Residue Swaps in a Three-Helix Minibinder for Segregation and Condensation Protein B

Target, segregation and condensation protein B (ScpB) from Alphaproteobacteria, possibly one domain of it: MINDKNNCLKIIEAILFANSDLVDEKDLIKNIPRNFDLKKLLKELKEFYKSRGINIYNVKSKWGFRTSPDMSNFLKIEKNLKRKLSKAAVETLAIIAYYQPVTKGEIEKVRARNISQGTVDILIERGWVELKGRRKTPGKPLTWGTTDKFLEHFNLTDLKELPTIKEINQLGIEKK
Binder, the 76-residue starting design: MKMSESEEDKEIIKEMEELVDEAYEEYEKEGSPEALRLLISALIMLIIIKFSKDLSSKDKRRILEIMKKEIEKFKQ

Backbone model:
């Protein structure tokens, strides 16, 4: 039963489906026999779902289900129930994504404006931004960066996959 | 007519701001993850063009062209 490849695939599929968050490979491997290659099984499942309305995807070592990107128009009502980010929130997110780890003061310098009304709190609530420690400058201000959930939401495995960042890195231009 | 690098940079920034506005319009239509990704990319490009100390106007123009292509792809 458990030693059957097809049963291993079913077990992994069920675990990923039952969890609302991504599941680490270290937790998945506990459920399959040692003679099976977890990464090979995961890639096989990903390929199986490639053409379906739901897909399997990963961010680093964490795996899960998501709706296929080409289904977004049919799912408009569900996505429209979530409020769009304000202009300030999107600008703040872009600054954090590019400059991370970054302090509130550094964000405000780039924007040339204060950050108001818990703009960072909204990004934290969405799960896209997290604390990355403190700067070694006077006051030891907190720094912020993006999360794995941010990468998941934008169908990225790495920030370098953004076309613009990819092209800049290929040009050898210093990031600042 | 030859523009100074400072004047050319101002023109590039203006063009990039127009692309950011286009990306905002796409985001306002649907609010999809794809539209938000496009908008974040446009904003990052604007930041790089405005604040990079090591970019020539030629490099800034290359960045602008990349963003134009990404917006065109998205609209298809």
């Amino acid at each position: 039963m458990i030693n059957d490849k097809n049963n291993c695939l079913k077990i992994i599929e069920a675990i990923l489906f039952a969890n609302s968050d991504l599941v680490d490979e270290k937790d998945l491997i506990k459920n399959i026999p040692r003679n099976f290659d977890l990464k090979k099984l995961l890639k096989e499942l990903k390929e199986f779902y490639k053409s379906r309305g739901i897909n399997i995807y990963n961010v680093k070592s964490k795996w899960g289900f998501r709706t296929s990107p080409d289904m977004s128009n049919f799912l408009k009502i569900e996505k429209n129930l979530k409020r769009k980010l304000s202009k300030a929130a999107v600008e703040t997110l872009a600054i954090i994504a590019y400059y991370q780890p970054v302090t509130k003061g550094e964000i405000e310098k780039v924007r040339a404006r204060n950050i108001s009304q818990g703009t960072v709190d909204i990004l934290i609530e969405r799960g896209w931004v997290e604390l990355k420690g403190r700067r070694k400058t006077p006051g030891k201000p907190l720094t912020w960066g993006t999360t794995d959930k941010f990468l998941e939401h934008f169908n990225l495995t790495d920030l370098k996959e953004l076309p613009t960042i990819k092209e800049i890195n290929q040009l050898g231009i210093e990031k600042k | 007519m030859k523009m100074s690098e400072s004047e050319e940079d101002k023109e590039i920034i203006k063009e990039m701001e127009e692309l950011v506005d286009e990306a905002y319009e796409e985001y306002e239509k649907e609010g999809s993850p794809e539209a938000l990704r496009l908008l974040i990319s446009a904003l990052i490009m604007l930041i790089i063009i405005k604040f990079s100390k090591d970019l020539s106007s030629k490099d800034k123009r290359r960045i602008l062209e990349i963003m134009k292509k990404e917006i065109e792809k998205f609209k298809q």

ScpB helps bacteria compact and separate their chromosomes. The site on it combines helices, including the stretch from Lys87 to Tyr99, with loops around Lys84 to Ser86 and Asn155 to Thr164. Nonpolar side chains such as Val90, Ala94, Tyr98 and Phe154 lie among charged ones such as Lys87, Glu161 and Glu167. The binder met this surface mostly with helix 2, which ran from about Pro33 to Phe51, while helices 1 and 3 touched its edges.

Every structure and every outcome below is a computational prediction; no assay was run. Each mutant was compared with the reference, meaning the best design up to that point. The starting design was the first reference.

1. The first swap was Y24F, in helix 1 of the binder. Tyr24 lay against the target's Lys87. The mutant was predicted to be neutral, and the reference stayed as it was. Phe24 kept the Lys87 contact, and the binder's Asp21 gained a salt bridge to the same lysine. The two residues differ only by a hydroxyl, which probably contributed little here.

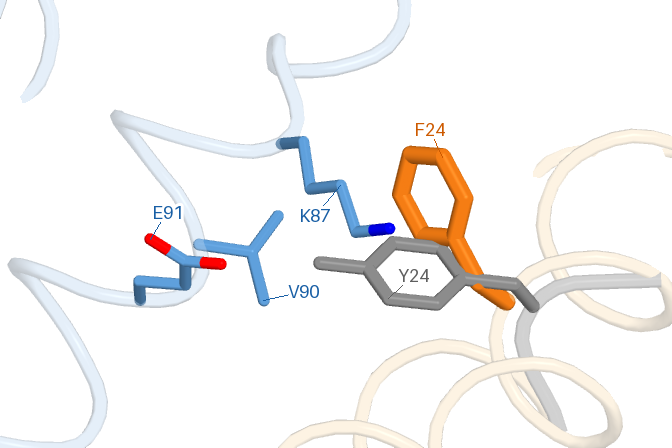
Y24F, with the old side chain in gray, the new one in orange and the target's Lys87, Val90 and Glu91 in blue. Here and below, any dashes link polar atoms that lie close in one sampled model; only those that persist from model to model count as bonds in the text.

2. The next swap was M45R, in helix 2. Met45 made nonpolar contact with the target's Thr164 and Ile168. The swap was predicted to be beneficial, so Arg45 was carried forward in a new reference. It still touched Thr164, gave up Ile168, and formed a salt bridge with the target's Glu167. Pairing a positive charge with that glutamate likely helped.

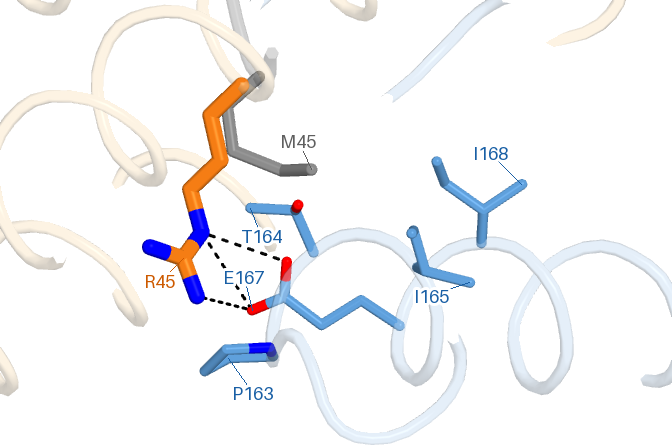
M45R beside the target's Pro163, Thr164, Ile165, Glu167 and Ile168.

3. Two swaps came together: Y24D in helix 1 and R37K in helix 2. Tyr24 touched Lys87 and hydrogen-bonded to its backbone, while Arg37 lay on the target's Phe154 and hydrogen-bonded to that residue's backbone. The double mutant scored below the reference, which was kept. Asp24 had no lasting contact with the target, and Lys37 held on to Phe154 without the hydrogen bond. The lost contacts may explain the drop, but the pair cannot show which swap mattered more.

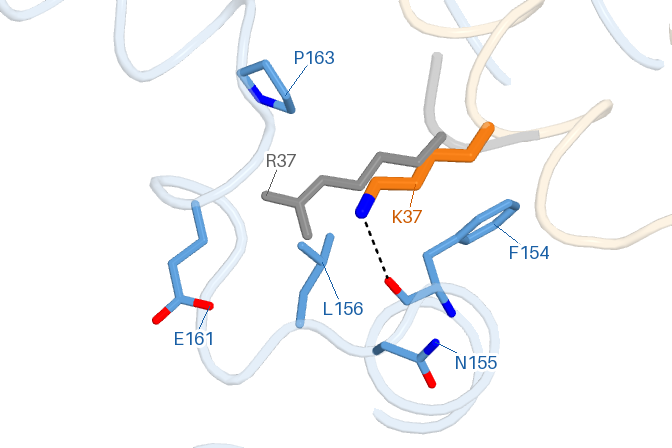
R37K beside the target's Phe154, Asn155, Leu156, Glu161 and Pro163.

4. P33V changed a residue near the start of helix 2, where Pro33 rested against the target's His153. The modelled interaction got weaker, and proline stayed in the reference. Val33 touched both His153 and Phe154, so the contacts do not explain the loss. One possibility is that the more flexible backbone of valine suited this helix start less well.

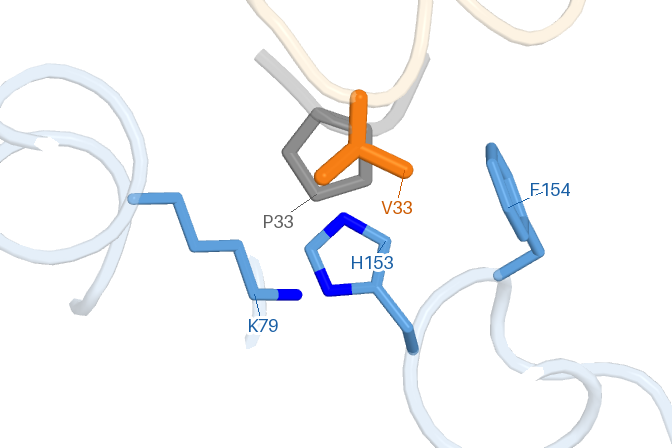
P33V beside the target's Lys79, His153 and Phe154.

5. R37P returned to the arginine that contacted Phe154 and hydrogen-bonded to its backbone. This swap was predicted to be severely harmful, and Arg37 was retained. Pro37 still touched Phe154, but the hydrogen bond was gone. Contacts from Tyr24 to the Lys87 backbone and from Pro33 to His153 disappeared as well. Proline cannot donate a backbone hydrogen bond, so it probably fitted poorly within the helix, besides removing a positive charge.

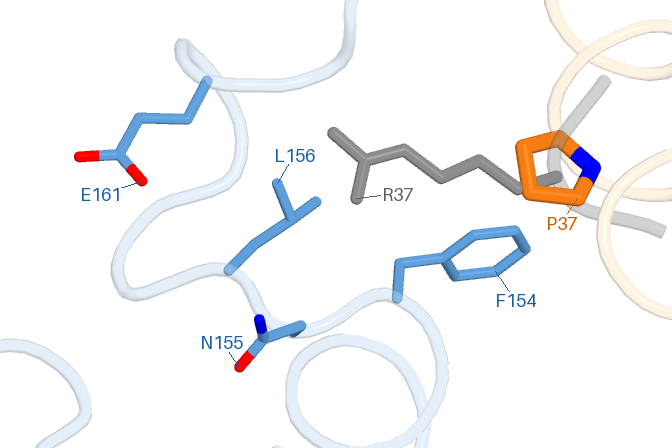
R37P beside the target's Phe154, Asn155, Leu156 and Glu161.

6. The next mutant combined I40V in helix 2 with E70G in helix 3. Ile40 sat against the target's Leu93, Ala94 and Phe154, and Glu70 touched Pro163. The pair scored far below the reference, so neither swap was kept. Val40 lost Leu93, and Gly70, having no side chain, lost Pro163. Smaller residues filling less of the interface would fit this result, though the two effects cannot be separated.

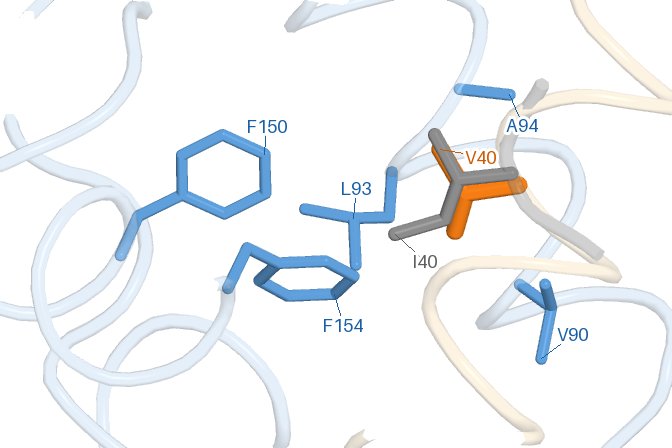
I40V beside the target's Val90, Leu93, Ala94, Phe150 and Phe154.

7. I48M, also in helix 2, replaced an isoleucine that touched the target's Tyr98 and Ile168. The modelled interaction got much weaker, and Ile48 stayed. Met48 kept both contacts and added Thr164, while Arg45 lost its own contact with Thr164. Nothing in these contacts accounts for so large a drop.

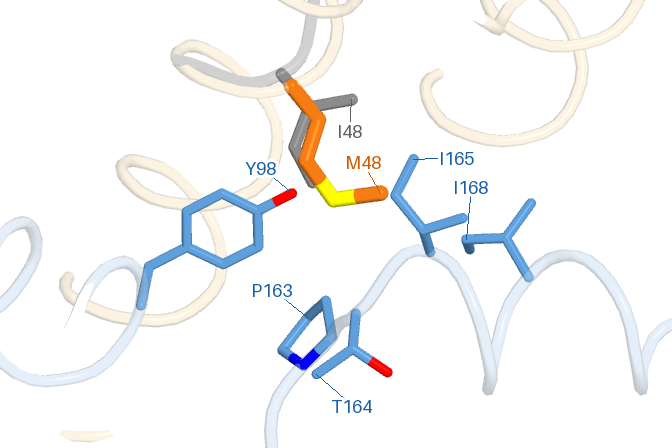
I48M beside the target's Tyr98, Pro163, Thr164, Ile165 and Ile168.

8. D54E, in the loop after helix 2, was paired with I63K in helix 3. Asp54 had no lasting contact with the target, whereas Ile63 touched Leu171. The double mutant was predicted to be strongly deleterious, and the reference was unchanged. Glu54 remained without a contact, Lys63 lost Leu171, and the binder's Ile66 lost Glu167. A charged lysine is a poor match for a nonpolar leucine, a likely but unisolated cause.

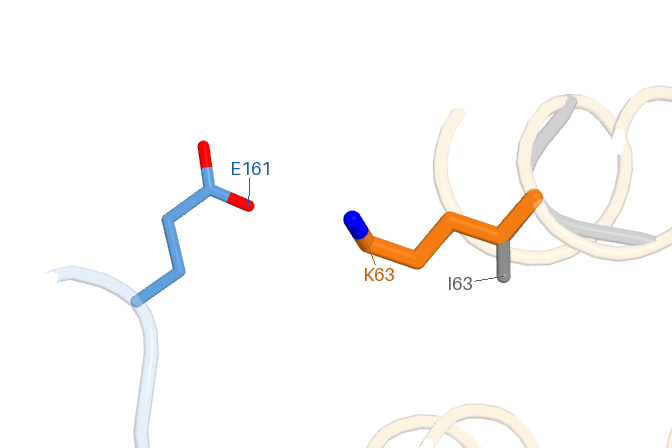
I63K, with the old binder laid onto the new pose, beside the target's Glu161.

9. L39A and I48M were made together in helix 2. Leu39 touched the target's Val90, and Ile48 again touched Tyr98 and Ile168. This double mutant was predicted to be helpful, so Ala39 and Met48 joined Arg45 in the new reference. Ala39 had only a faint contact with Val90, while Met48 reached Tyr98, Pro163, Thr164 and Ile165. Tyr24 gained Ser86 and Val90. The smaller alanine may have let the binder settle differently, giving methionine a better setting than it had alone. L39A was never tried by itself, so the credit belongs to the pair.

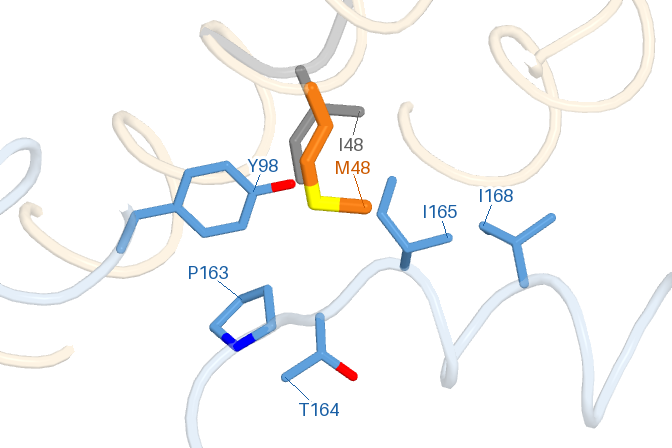
I48M, from the mutant that also carried L39A, beside the target's Tyr98, Pro163, Thr164, Ile165 and Ile168.

10. E7I in helix 1 was combined with F51E at the end of helix 2. Glu7 had no lasting contact, and Phe51 lay against the target's Val110. The mutant scored far below the reference, and both original residues were kept. Ile7 gained nothing at the target, and Glu51 had only a slight contact with Tyr99. Contacts from Ser41 and Ile44 to Pro163 were also lost. Placing a charge where an aromatic ring had met valine probably hurt, although E7I may have contributed.

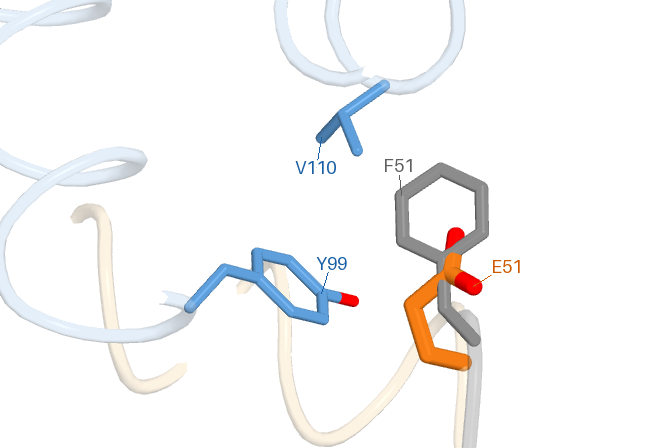
F51E beside the target's Tyr99 and Val110.

11. L43F enlarged a helix 2 residue that touched the target's Val90, Glu91 and Ala94. The swap was predicted to be harmful, and Leu43 remained. Phe43 kept all three contacts and added Lys87, but the binder shifted on the target. Arg37 lost its salt bridge with Glu161, and the binder's Glu70 came near Glu167, which has the same charge. The bulkier ring may have forced the shift.

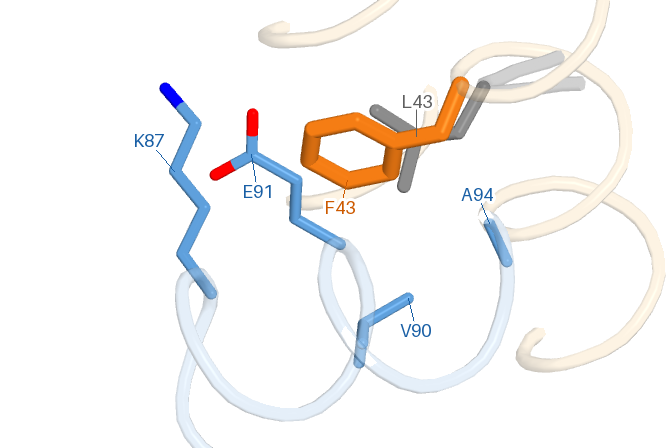
L43F beside the target's Lys87, Val90, Glu91 and Ala94.

12. E28Q, in helix 1, removed a negative charge beside the target's Lys84. Glu28 reached that lysine through a backbone hydrogen bond. The modelled interaction got weaker, so glutamate was retained. Gln28 made the same backbone bond, while Asp59 and Ile63 lost contact with the target's Ile168 elsewhere in the interface. The local contacts leave the result unexplained.

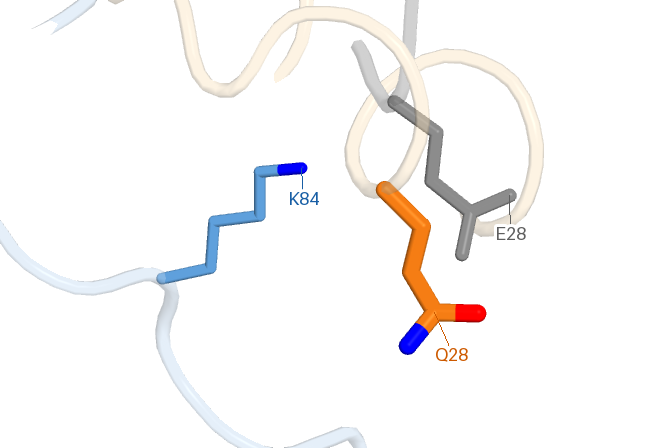
E28Q beside the target's Lys84.

13. R45K and M48F were paired in helix 2. Arg45 touched Pro163 and formed the salt bridge with Glu167, while Met48 contacted Tyr98, Pro163, Thr164 and Ile165. The pair was predicted to be very harmful, and the reference held. Lys45 kept the salt bridge and hydrogen-bonded to Thr164, but Phe48 touched only Ile168. The binder shifted, and Arg37 lost its salt bridge with Glu161. The rigid, bulky phenylalanine may have been the main problem, though the pair does not prove it.

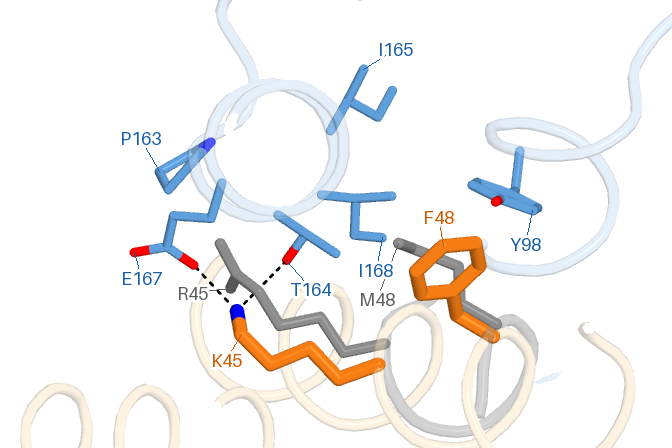
M48F and R45K beside the target's Tyr98, Pro163, Thr164, Ile165, Glu167 and Ile168.

14. I40L exchanged one nonpolar side chain for another of the same size. Ile40 touched Leu93, Ala94 and Phe154. The mutant scored below the reference, and isoleucine stayed. Leu40 kept those contacts and added Phe150, yet Arg37 lost its hydrogen bond to the Asn155 backbone and its contact with Leu156. The different branching may have disturbed the neighbouring fit.

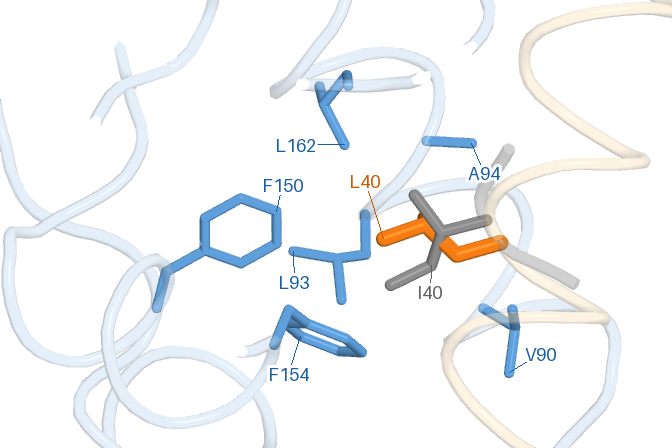
I40L beside the target's Val90, Leu93, Ala94, Phe150, Phe154 and Leu162.

15. I63L made the same exchange in helix 3, where Ile63 now touched Ile168. It was predicted to be deleterious, and Ile63 was kept. Leu63 made the same contact, so the contacts offer no explanation.

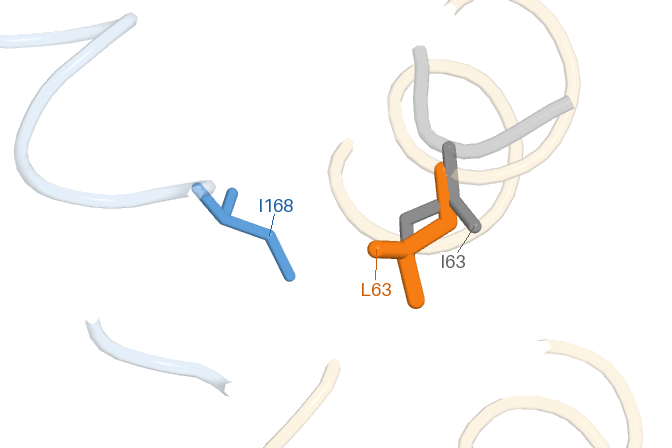
I63L beside the target's Ile168.

16. E28Q and I40L were then made together. Glu28 had its backbone hydrogen bond to Lys84, and Ile40 its contacts with Leu93, Ala94 and Phe154. The double mutant ranked level with the reference, which therefore did not change. Gln28 kept the backbone bond, while Leu40 gained Phe150 and lost Phe154. Each swap had scored lower alone, so their effects did not simply add up, and the contacts do not show why.

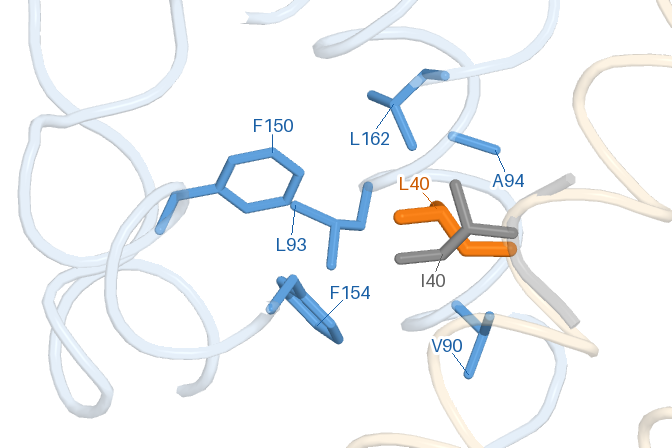
I40L, from the mutant that also carried E28Q, beside the target's Val90, Leu93, Ala94, Phe150, Phe154 and Leu162.

The overall best was the mutant from paragraph 9, which carried M45R, L39A and I48M. It was predicted to be far better than the starting design, with a confidently modelled interface.

Final design: MKMSESEEDKEIIKEMEELVDEAYEEYEKEGSPEALRLAISALIRLIMIKFSKDLSSKDKRRILEIMKKEIEKFKQ

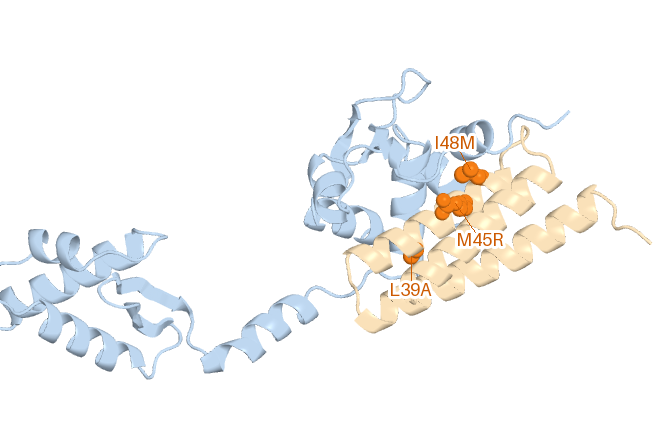
The whole final complex, with the target in pale blue, the binder in pale orange and the side chains that differ from the start as orange spheres.

What this target wants from a binder

The predictions favor a nonpolar face on helix 2, framed by well-placed charges. Position 40 favors isoleucine: leucine was worse alone and level only alongside E28Q, while valine failed in a pair. Position 43 favors leucine over bulkier phenylalanine. Position 51 appears to need a nonpolar ring against Val110, and position 63 favors isoleucine against Ile168. Leu36, Ile44 and Ile47 also make nonpolar contacts, but they were never tested.

Positive charge suits two places. Arg45 pairs with Glu167, and Arg37 pairs with Glu161 while bonding to the nearby backbone. Lysine did not do well at either position, though always with a second swap. At position 24, an aromatic residue is favored: tyrosine and phenylalanine were level, while aspartate lost its contact in a losing pair. Pro33 and Glu28 are also best kept, for reasons the contacts leave open.

Methionine at 48 is favored only together with alanine at 39, so the two should be treated as a unit. The main things to avoid are proline at position 37, charges facing nonpolar patches, and extra bulk that could shift the binder. More contacts did not reliably mean a better prediction.